# Nanobody mutations against a DUF6894 domain-containing protein

The starting design is a 126-residue nanobody that the model cannot place on its target with confidence. That target is a DUF6894 domain-containing protein from Rhizobiaceae. All structures and binding outcomes here are computed, and none is measured.

Target sequence: MPHFYFNLVDHEGFSGGEEAYAFPDVATALVEAEIVLAEMALDGLPQGPLGRLEVEVLDEARVCVGKVSLELRRQIFP

Starting nanobody: QVQLVESGGGLVQAGGSLRLSCAASGRTFSDKMMGWFRQAPGKEREIVGAISGSTGGTYYADSVRGRVTISRDYAQNTVYLQMNSLKPEDTAVYYCAASEGSLLFFGTKPDGYDYWGQGTQVTVSS

Backbone model:
Amino acid sequence: MPHFYFNLVDHEGFSGGEEAYAFPDVATALVEAEIVLAEMALDGLPQGPLGRLEVEVLDEARVCVGKVSLELRRQIFP
Amino acid sequence: QVQLVESGGGLVQAGGSLRLSCAASGRTFSDKMMGWFRQAPGKEREIVGAISGSTGGTYYADSVRGRVTISRDYAQNTVYLQMNSLKPEDTAVYYCAASEGSLLFFGTKPDGYDYWGQGTQVTVSS
Repeated sequence: MPHFYFNLVDHEGFSGGEEAYAFPDVATALVEAEIVLAEMALDGLPQGPLGRLEVEVLDEARVCVGKVSLELRRQIFP
Repeated sequence: QVQLVESGGGLVQAGGSLRLSCAASGRTFSDKMMGWFRQAPGKEREIVGAISGSTGGTYYADSVRGRVTISRDYAQNTVYLQMNSLKPEDTAVYYCAASEGSLLFFGTKPDGYDYWGQGTQVTVSS
């Protein structure tokens, strides 16, 4: 079963990344990455011009094979 | 009441195999992260492996990688730990844990889990 790494990116920089996780394919690993994004957002929504959350999925050679991201946009109507 | 009950521990010779079971009751954990931890005397509780509630993805600690497999029986609300090629350093109390969340990434540390079993002793003789 192939292994993947997950790099978490927020307004403070990169984190995570040293643990390998087994998934049947990249698509399944990306589903897990989406769940990671949801949990990061519960801990703190992205804010301001630095405000986005991203999870990069890397293969065993540390090559990025996918990523998912989340941005918060707020609009006040008169 | 939520309960996690481990079974399958015991005494085994080095090179042998054991299969641990963790039966969950009181609620369904089929969509929740579950994990196995161990604690040797005088040491901190450490991750053995975890399984995602959403994807079935798995994580294994480097010290056991290639020798253990986590699997799940969704119908019986049970998680298993198959351990092969056991070594004396695998001697520990093994704990099953379950989370209210499904997120495998937080499953490598005890703080990611909300429920714990009482533990089952595994002793590997040389």

Residues are numbered sequentially along each chain, without an antibody numbering scheme. Each round mutates the parent, the best nanobody so far. Residues belong to the nanobody unless identified as the target's.

## Round 1: Thr58Ile

What does replacing a hydroxyl-bearing CDR2 residue with isoleucine do?

Prediction: The variant scores about level with the parent. Ile58 forms a backbone-to-backbone hydrogen bond with target Ala22, which needs no particular side chain. The starting design remains the parent.

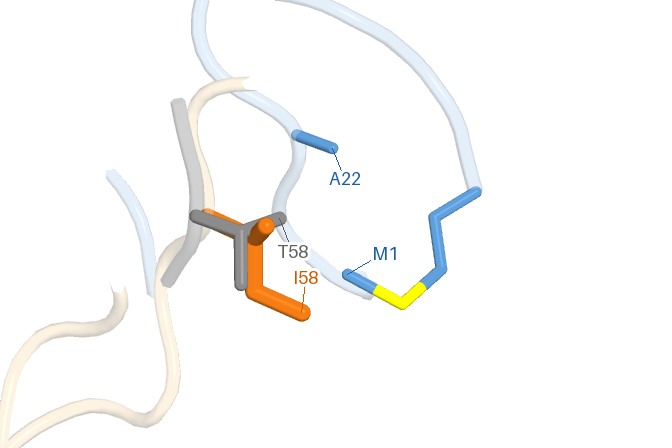
Thr58Ile with target Met1 and Ala22, showing the old side chain in gray, the new in orange and target residues in blue. In every panel, a dashed line is a polar contact in that particular model; the description keeps to bonds found in a majority of the models.

## Round 2: Leu103Phe and Leu104Phe

How do aromatic rings compare with leucines in CDR3?

Prediction: The variant is a better predicted binder. It takes a defined pose, with Phe103 against target Glu39 and Phe104 against target Tyr21, Phe23 and Glu32. Broad rings plausibly suit this partly aromatic surface, though neither mutation is tested alone. Both carry forward.

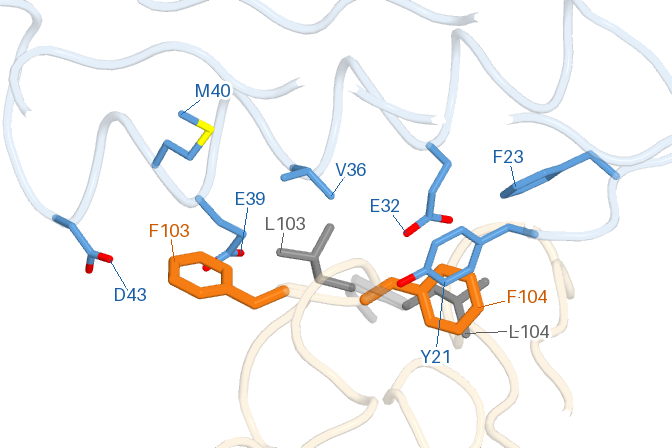
Leu103Phe and Leu104Phe with target Tyr21, Phe23, Glu32 and Glu39.

## Round 3: Ser52Pro and Tyr59Trp

What follows from a proline and a larger ring in CDR2?

Prediction: Binding is far less likely, by the model. In the parent, Ser52 hydrogen-bonds to target Glu32, and Tyr59 rests on target Glu19 and Tyr21. The variant has no reliable pose. Proline cannot donate that bond, and tryptophan may fit poorly. The parent stays.

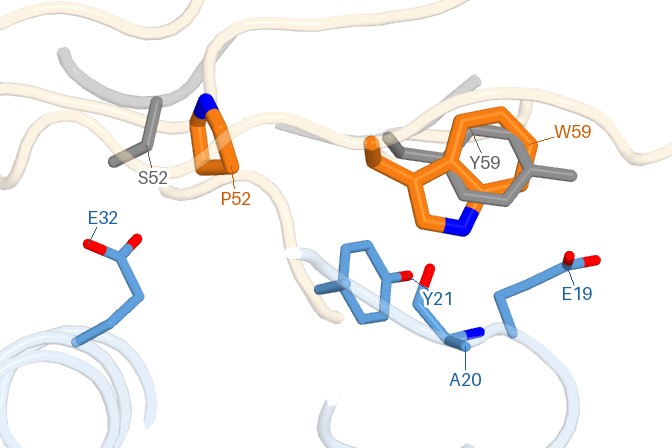
Ser52Pro and Tyr59Trp with target Glu19, Tyr21 and Glu32.

## Round 4: Phe104Asp and Phe106Asn

How does CDR3 respond to polar residues in place of these rings?

Prediction: The variant scores far below the parent and is dropped. Its placement becomes uncertain. Phe106 has no stable target contact to lose, but Phe104 lies against target Tyr21, Phe23 and Glu32. Aspartate there removes packing and puts negative charge near a glutamate, making it the likelier cause.

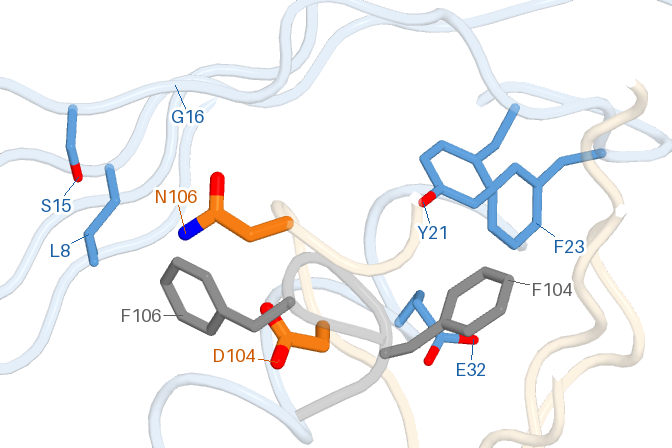
Phe104Asp and Phe106Asn with target Leu8, Tyr21, Phe23 and Glu32.

## Round 5: Gly57Ala and Phe105Gly

What if CDR2 gains a methyl group while CDR3 loses a ring?

Prediction: A far weaker binder is expected. Gly57 only grazes target Ala22 and Phe23, whereas Phe105 packs against target Phe6, Leu8, Tyr21, Glu32 and Val36, with a backbone hydrogen bond to that tyrosine. No dependable pose survives, perhaps because glycine empties this site and loosens the loop. Neither mutation is kept.

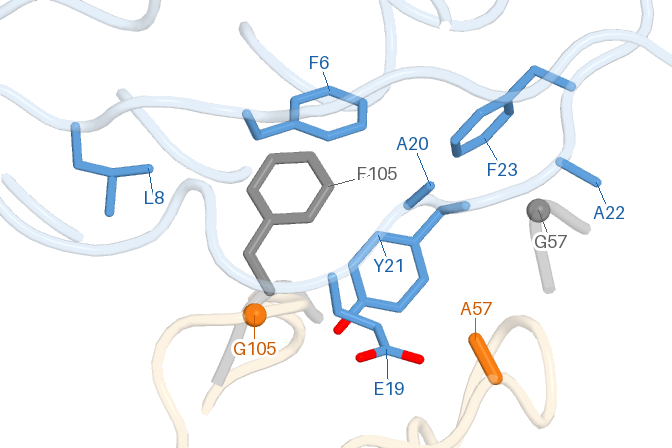
Gly57Ala and Phe105Gly with target Phe6, Leu8, Tyr21, Ala22 and Phe23.

## Round 6: Phe105Arg

What does arginine do at the same CDR3 position?

Prediction: This variant scores above the parent. Arg105 gives up some of the ring's contacts, but lies along target Leu8, Val36 and Met40 and forms a salt bridge with target Asp43. Its long chain and positive tip suit a hydrophobic patch with an acidic rim.

Its neighbours adjust: Phe104 now reaches target Phe6, Phe103 meets target Phe23, and Ser102 meets target Val36. Phe104 appears to take over the old ring's site. This becomes the parent.

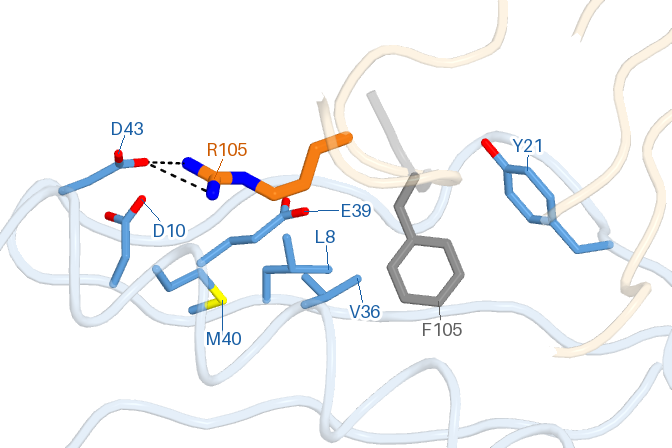
Phe105Arg with target Leu8, Val36, Met40 and Asp43.

## Round 7: Thr108Arg

How does an arginine further along CDR3 fare?

Prediction: It gives a poorer predicted binder. Thr108 only brushes target Glu19 and Tyr21, while Arg108 packs against that glutamate and forms a salt bridge with it. However, Phe104 loses target Leu8 and Val55 as it gains target Phe23. The charge pair may cost more in hydrophobic packing than it returns. Threonine stays.

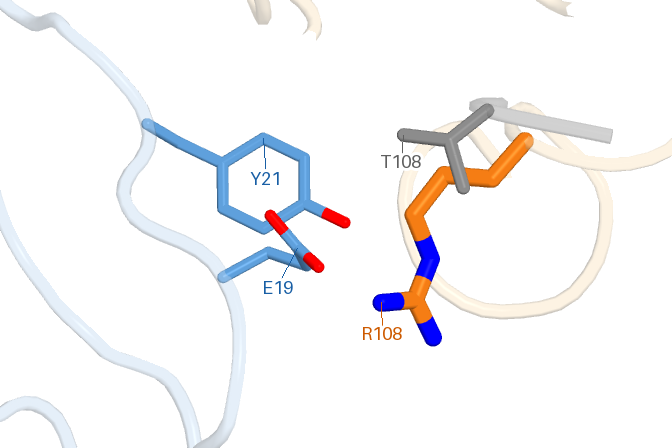
Thr108Arg with target Glu19 and Tyr21.

## Round 8: Ser54Tyr and Phe104Trp

What comes of enlarging side chains in both CDR2 and CDR3?

Prediction: The variant is less likely to bind, by the model. Tyr54 packs on target Ile35, which serine scarcely reaches. But where Phe104 nestles among target Phe6, Leu8, Tyr21, Glu32, Ala33, Val36 and Val55, Trp104 merely skims target Val36.

The pose shifts, and although Thr108 gains a hydrogen bond to target Glu19, Ser102 and Phe103 lose packing. Tryptophan may be too large for the pocket. The parent stands.

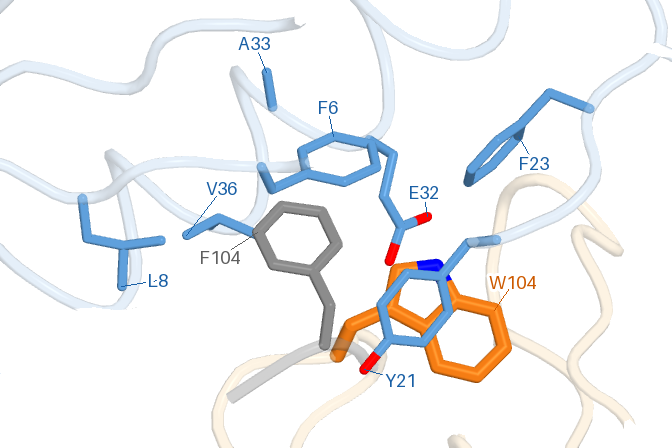
Phe104Trp with target Phe6, Leu8, Tyr21, Ala33 and Val36.

## Round 9: Gly101Ser and Phe104Trp

What happens when that tryptophan is paired with a serine in CDR3?

Prediction: The pair scores far below the parent and is discarded. Gly101's light touch on target Glu39 and Phe104's extensive packing give way to an uncertain pose. This again fits an oversized ring, though losing glycine's flexibility could also matter.

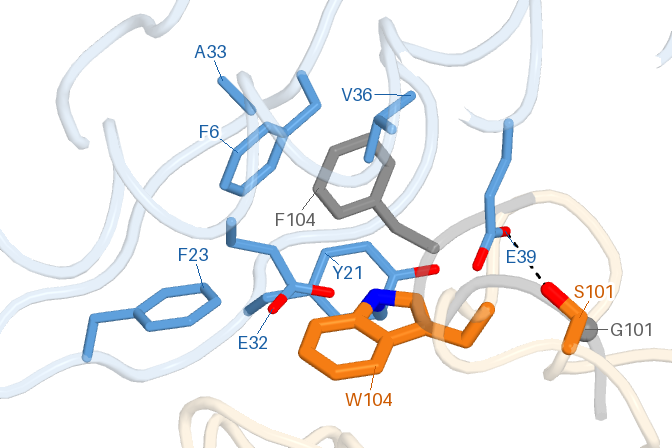
Gly101Ser and Phe104Trp with target Phe6, Tyr21, Val36 and Glu39.

## Round 10: Thr58Phe and Tyr59Ala

What is the effect of moving aromatic bulk one place earlier in CDR2?

Prediction: The result is a much poorer predicted binder. In the parent, Thr58 pairs its backbone with target Ala22, while Tyr59 packs on target Glu19 and Tyr21 and hydrogen-bonds to the glutamate. The variant cannot be placed reliably. Alanine cannot replace the tyrosine's ring or hydroxyl, and Phe58 may disturb the pairing. Both are dropped.

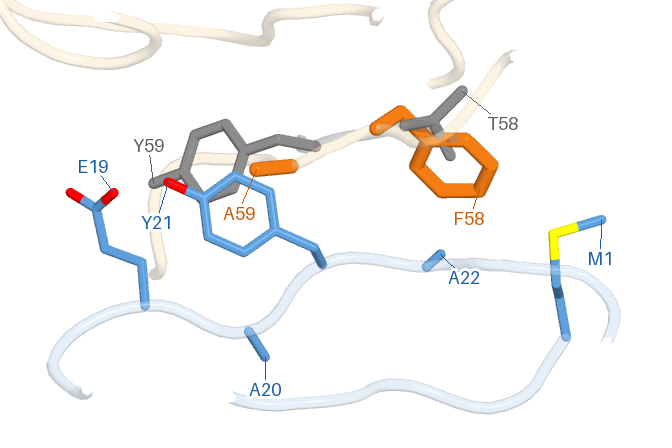
Thr58Phe and Tyr59Ala with target Glu19, Tyr21 and Ala22.

## Round 11: Arg105Ser

What does a short, neutral side chain do here in CDR3?

Prediction: The variant is expected to bind more weakly. Arg105's packing and its salt bridge to target Asp43 disappear, and Ser105 makes no lasting contact. In the shifted pose, Phe103 meets target Glu39 and Phe106 meets target Phe6 and Leu8, but Ser102 loses target Val36 and its hydrogen bonds to target Glu39. Length and charge both seem useful, and arginine stays.

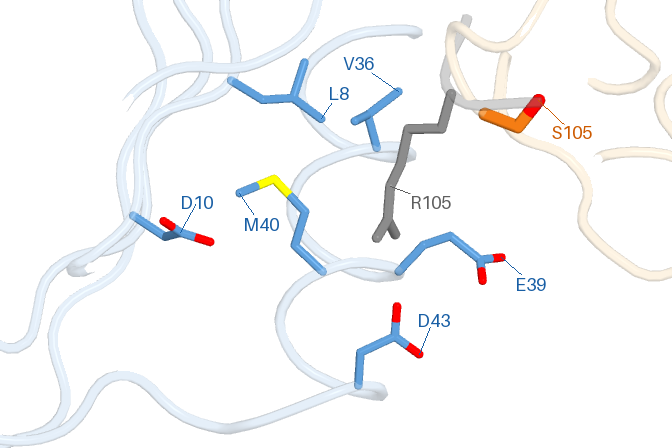
Arg105Ser with target Leu8, Val36, Met40 and Asp43.

## Round 12: Ser52Arg and Glu100Asp

How do arginine in CDR2 and a shorter acid in CDR3 combine?

Prediction: The model rates binding as far less likely. Ser52 hydrogen-bonds to target Glu32 in the parent, and Glu100 hardly meets target Glu39. The variant has no settled pose. Despite its complementary charge, arginine may be too long for the serine's place. The parent is unchanged.

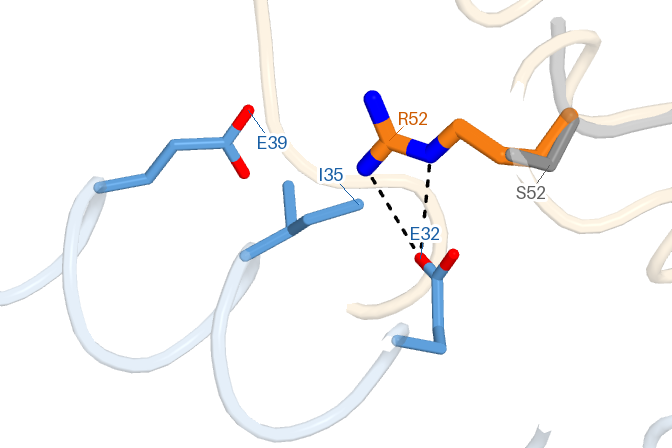
Ser52Arg with target Glu32, Ile35 and Glu39.

## Round 13: Lys32Arg

What does exchanging one basic residue for another in CDR1 do?

Prediction: Variant and parent score about the same. Neither side chain holds a steady contact with the target, and the charge is conserved. Lysine is retained.

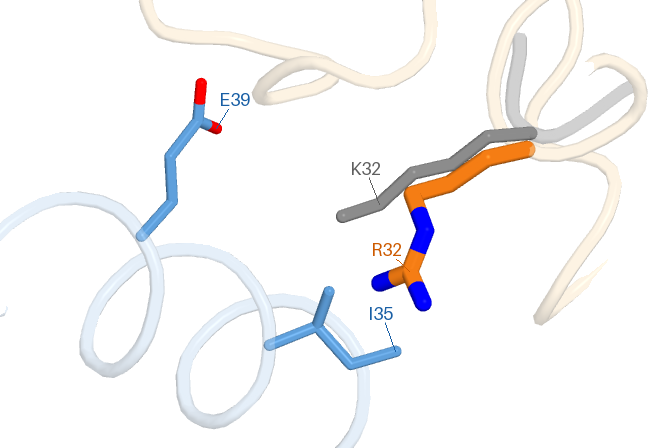
Lys32Arg with target Ile35 and Glu39.

## Round 14: Ser54Arg and Gly57Arg

How does this acidic target respond to a pair of arginines in CDR2?

Prediction: The variant is expected to be a far weaker binder. Ser54 sits lightly against target Ile35, and Gly57 against target Ala22 and Phe23. With arginines, the pose becomes uncertain, possibly through crowding or a strained turn. Neither is kept.

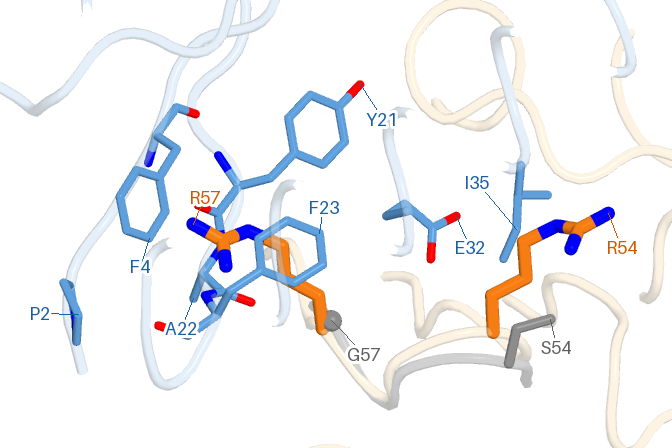
Ser54Arg and Gly57Arg, laid onto the parent's pose, with target Ala22, Phe23 and Ile35.

## Round 15: Phe106Trp and Gly112Lys

What follows from a larger ring and an added positive charge in CDR3?

Prediction: The pair scores above the parent. Neither position touches the target consistently, before or after, so contacts do not explain the gain. Loop shape or overall charge might contribute. Both mutations carry forward.

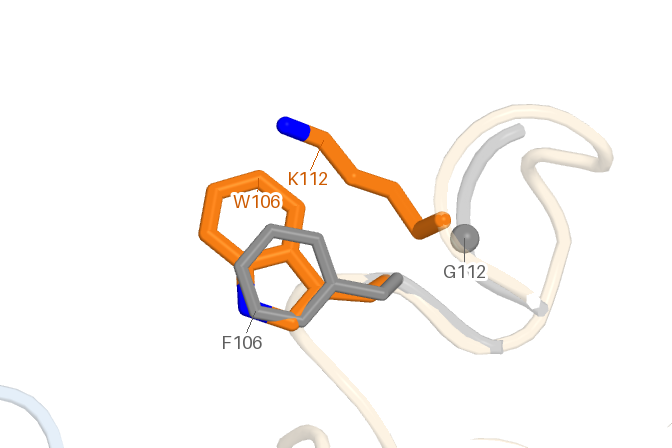
Phe106Trp and Gly112Lys, with no target residue close enough to be drawn.

## Round 16: Ser54Met and Thr108Arg

How does methionine in CDR2 combine with arginine in CDR3?

Prediction: This is a far poorer predicted binder. Met54 packs on target Ile35, where serine makes only glancing contact. Arg108 keeps threonine's packing on target Glu19 and adds a salt bridge. These additions do not explain the decline, though Thr108Arg alone also scores lower in round 7. The parent stays.

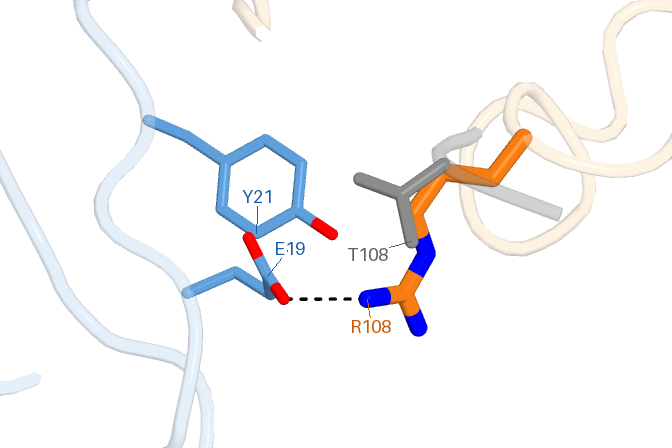
Thr108Arg with target Glu19 and Tyr21.

## Round 17: Asp31Thr and Thr108Val

What do a neutral residue in CDR1 and a valine in CDR3 bring?

Prediction: The variant is more likely to bind, by the model. Position 31 has no regular target contact in either form. Val108 packs on target Glu19 as the similarly shaped threonine does, and Trp106 gains a hydrogen bond to target Glu39. Less negative charge or a better-seated loop could be responsible, and the mutations cannot be separated. This becomes the parent.

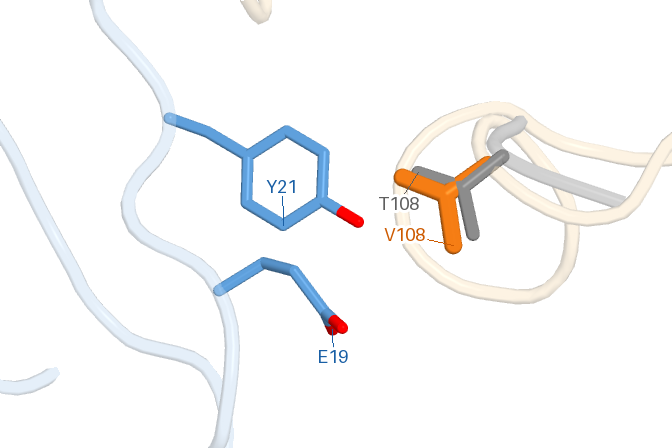
Thr108Val with target Glu19 and Tyr21.

## Round 18: Thr58Leu and Arg105Asn

What results from leucine in CDR2 and an amide in CDR3?

Prediction: The variant scores far below the parent and is set aside. Leu58 keeps the backbone bond to target Ala22. Arg105, by now forming salt bridges with target Asp10, Glu39 and Asp43 and packing on target Val36 and Met40, gives way to an asparagine that just grazes target Tyr21.

Ser102 also loses target Val36, and Phe104 loses target Ala33 and its backbone bond to target Tyr21. Removing arginine is the likelier cause, consistent with round 11.

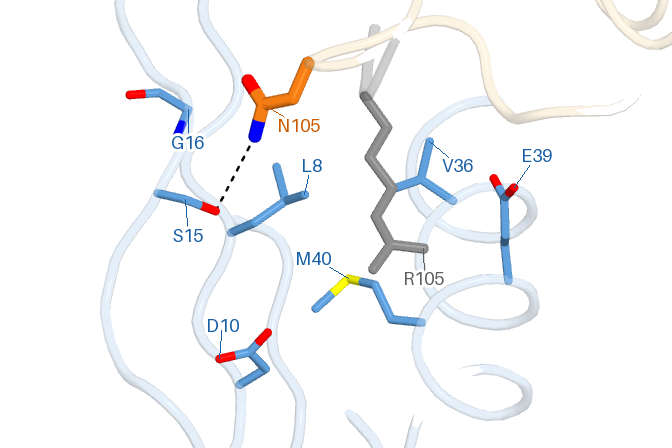
Arg105Asn with target Leu8, Asp10, Val36, Glu39 and Met40.

## The final design

The best design comes from round 17 and carries Asp31Thr, Leu103Phe, Leu104Phe, Phe105Arg, Phe106Trp, Thr108Val and Gly112Lys. It is a far better predicted binder than the start, with a confidently modelled interface.

Final nanobody: QVQLVESGGGLVQAGGSLRLSCAASGRTFSTKMMGWFRQAPGKEREIVGAISGSTGGTYYADSVRGRVTISRDYAQNTVYLQMNSLKPEDTAVYYCAASEGSFFRWGVKPDKYDYWGQGTQVTVSS

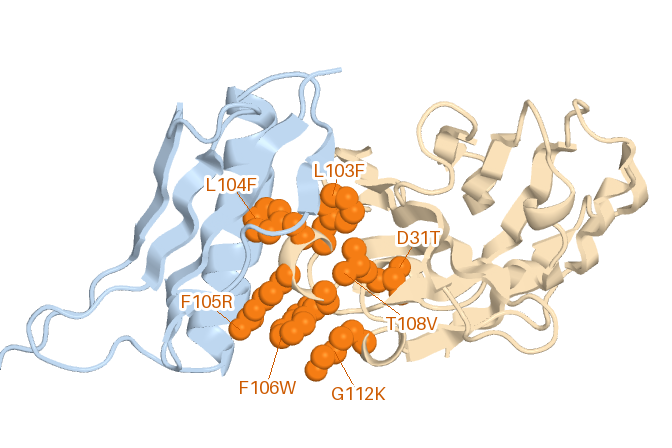
The final complex, with the target pale blue, the nanobody pale orange and side chains that differ from the start as orange spheres.

## What this target wants

The predictions favor a CDR3 that combines aromatic packing with a well-placed positive charge. Phenylalanine at 104 fills the pocket between the target's helix and strands, and phenylalanine at 103 covers target Tyr21, Phe23 and Glu32. Position 105 suits arginine, long enough to cross target Val36 and Met40 and reach target Asp10, Glu39 and Asp43. Ser102 and Trp106 add hydrogen bonds to target Glu39, while a compact residue at 108 rests on target Glu19.

In CDR2, the favored designs keep small hydroxyl residues, Ser52 and Thr55, bonded to target Glu32. They also keep Thr58's backbone pairing with target Ala22 and Tyr59's ring against target Glu19 and Tyr21.

The predictions disfavor short side chains at 105 and arginine at 108, despite its salt bridge. Variants with tryptophan or aspartate at 104, larger residues at 52, 54 or 57, or a replacement for Tyr59 also score lower, though each of those changes comes paired with another mutation.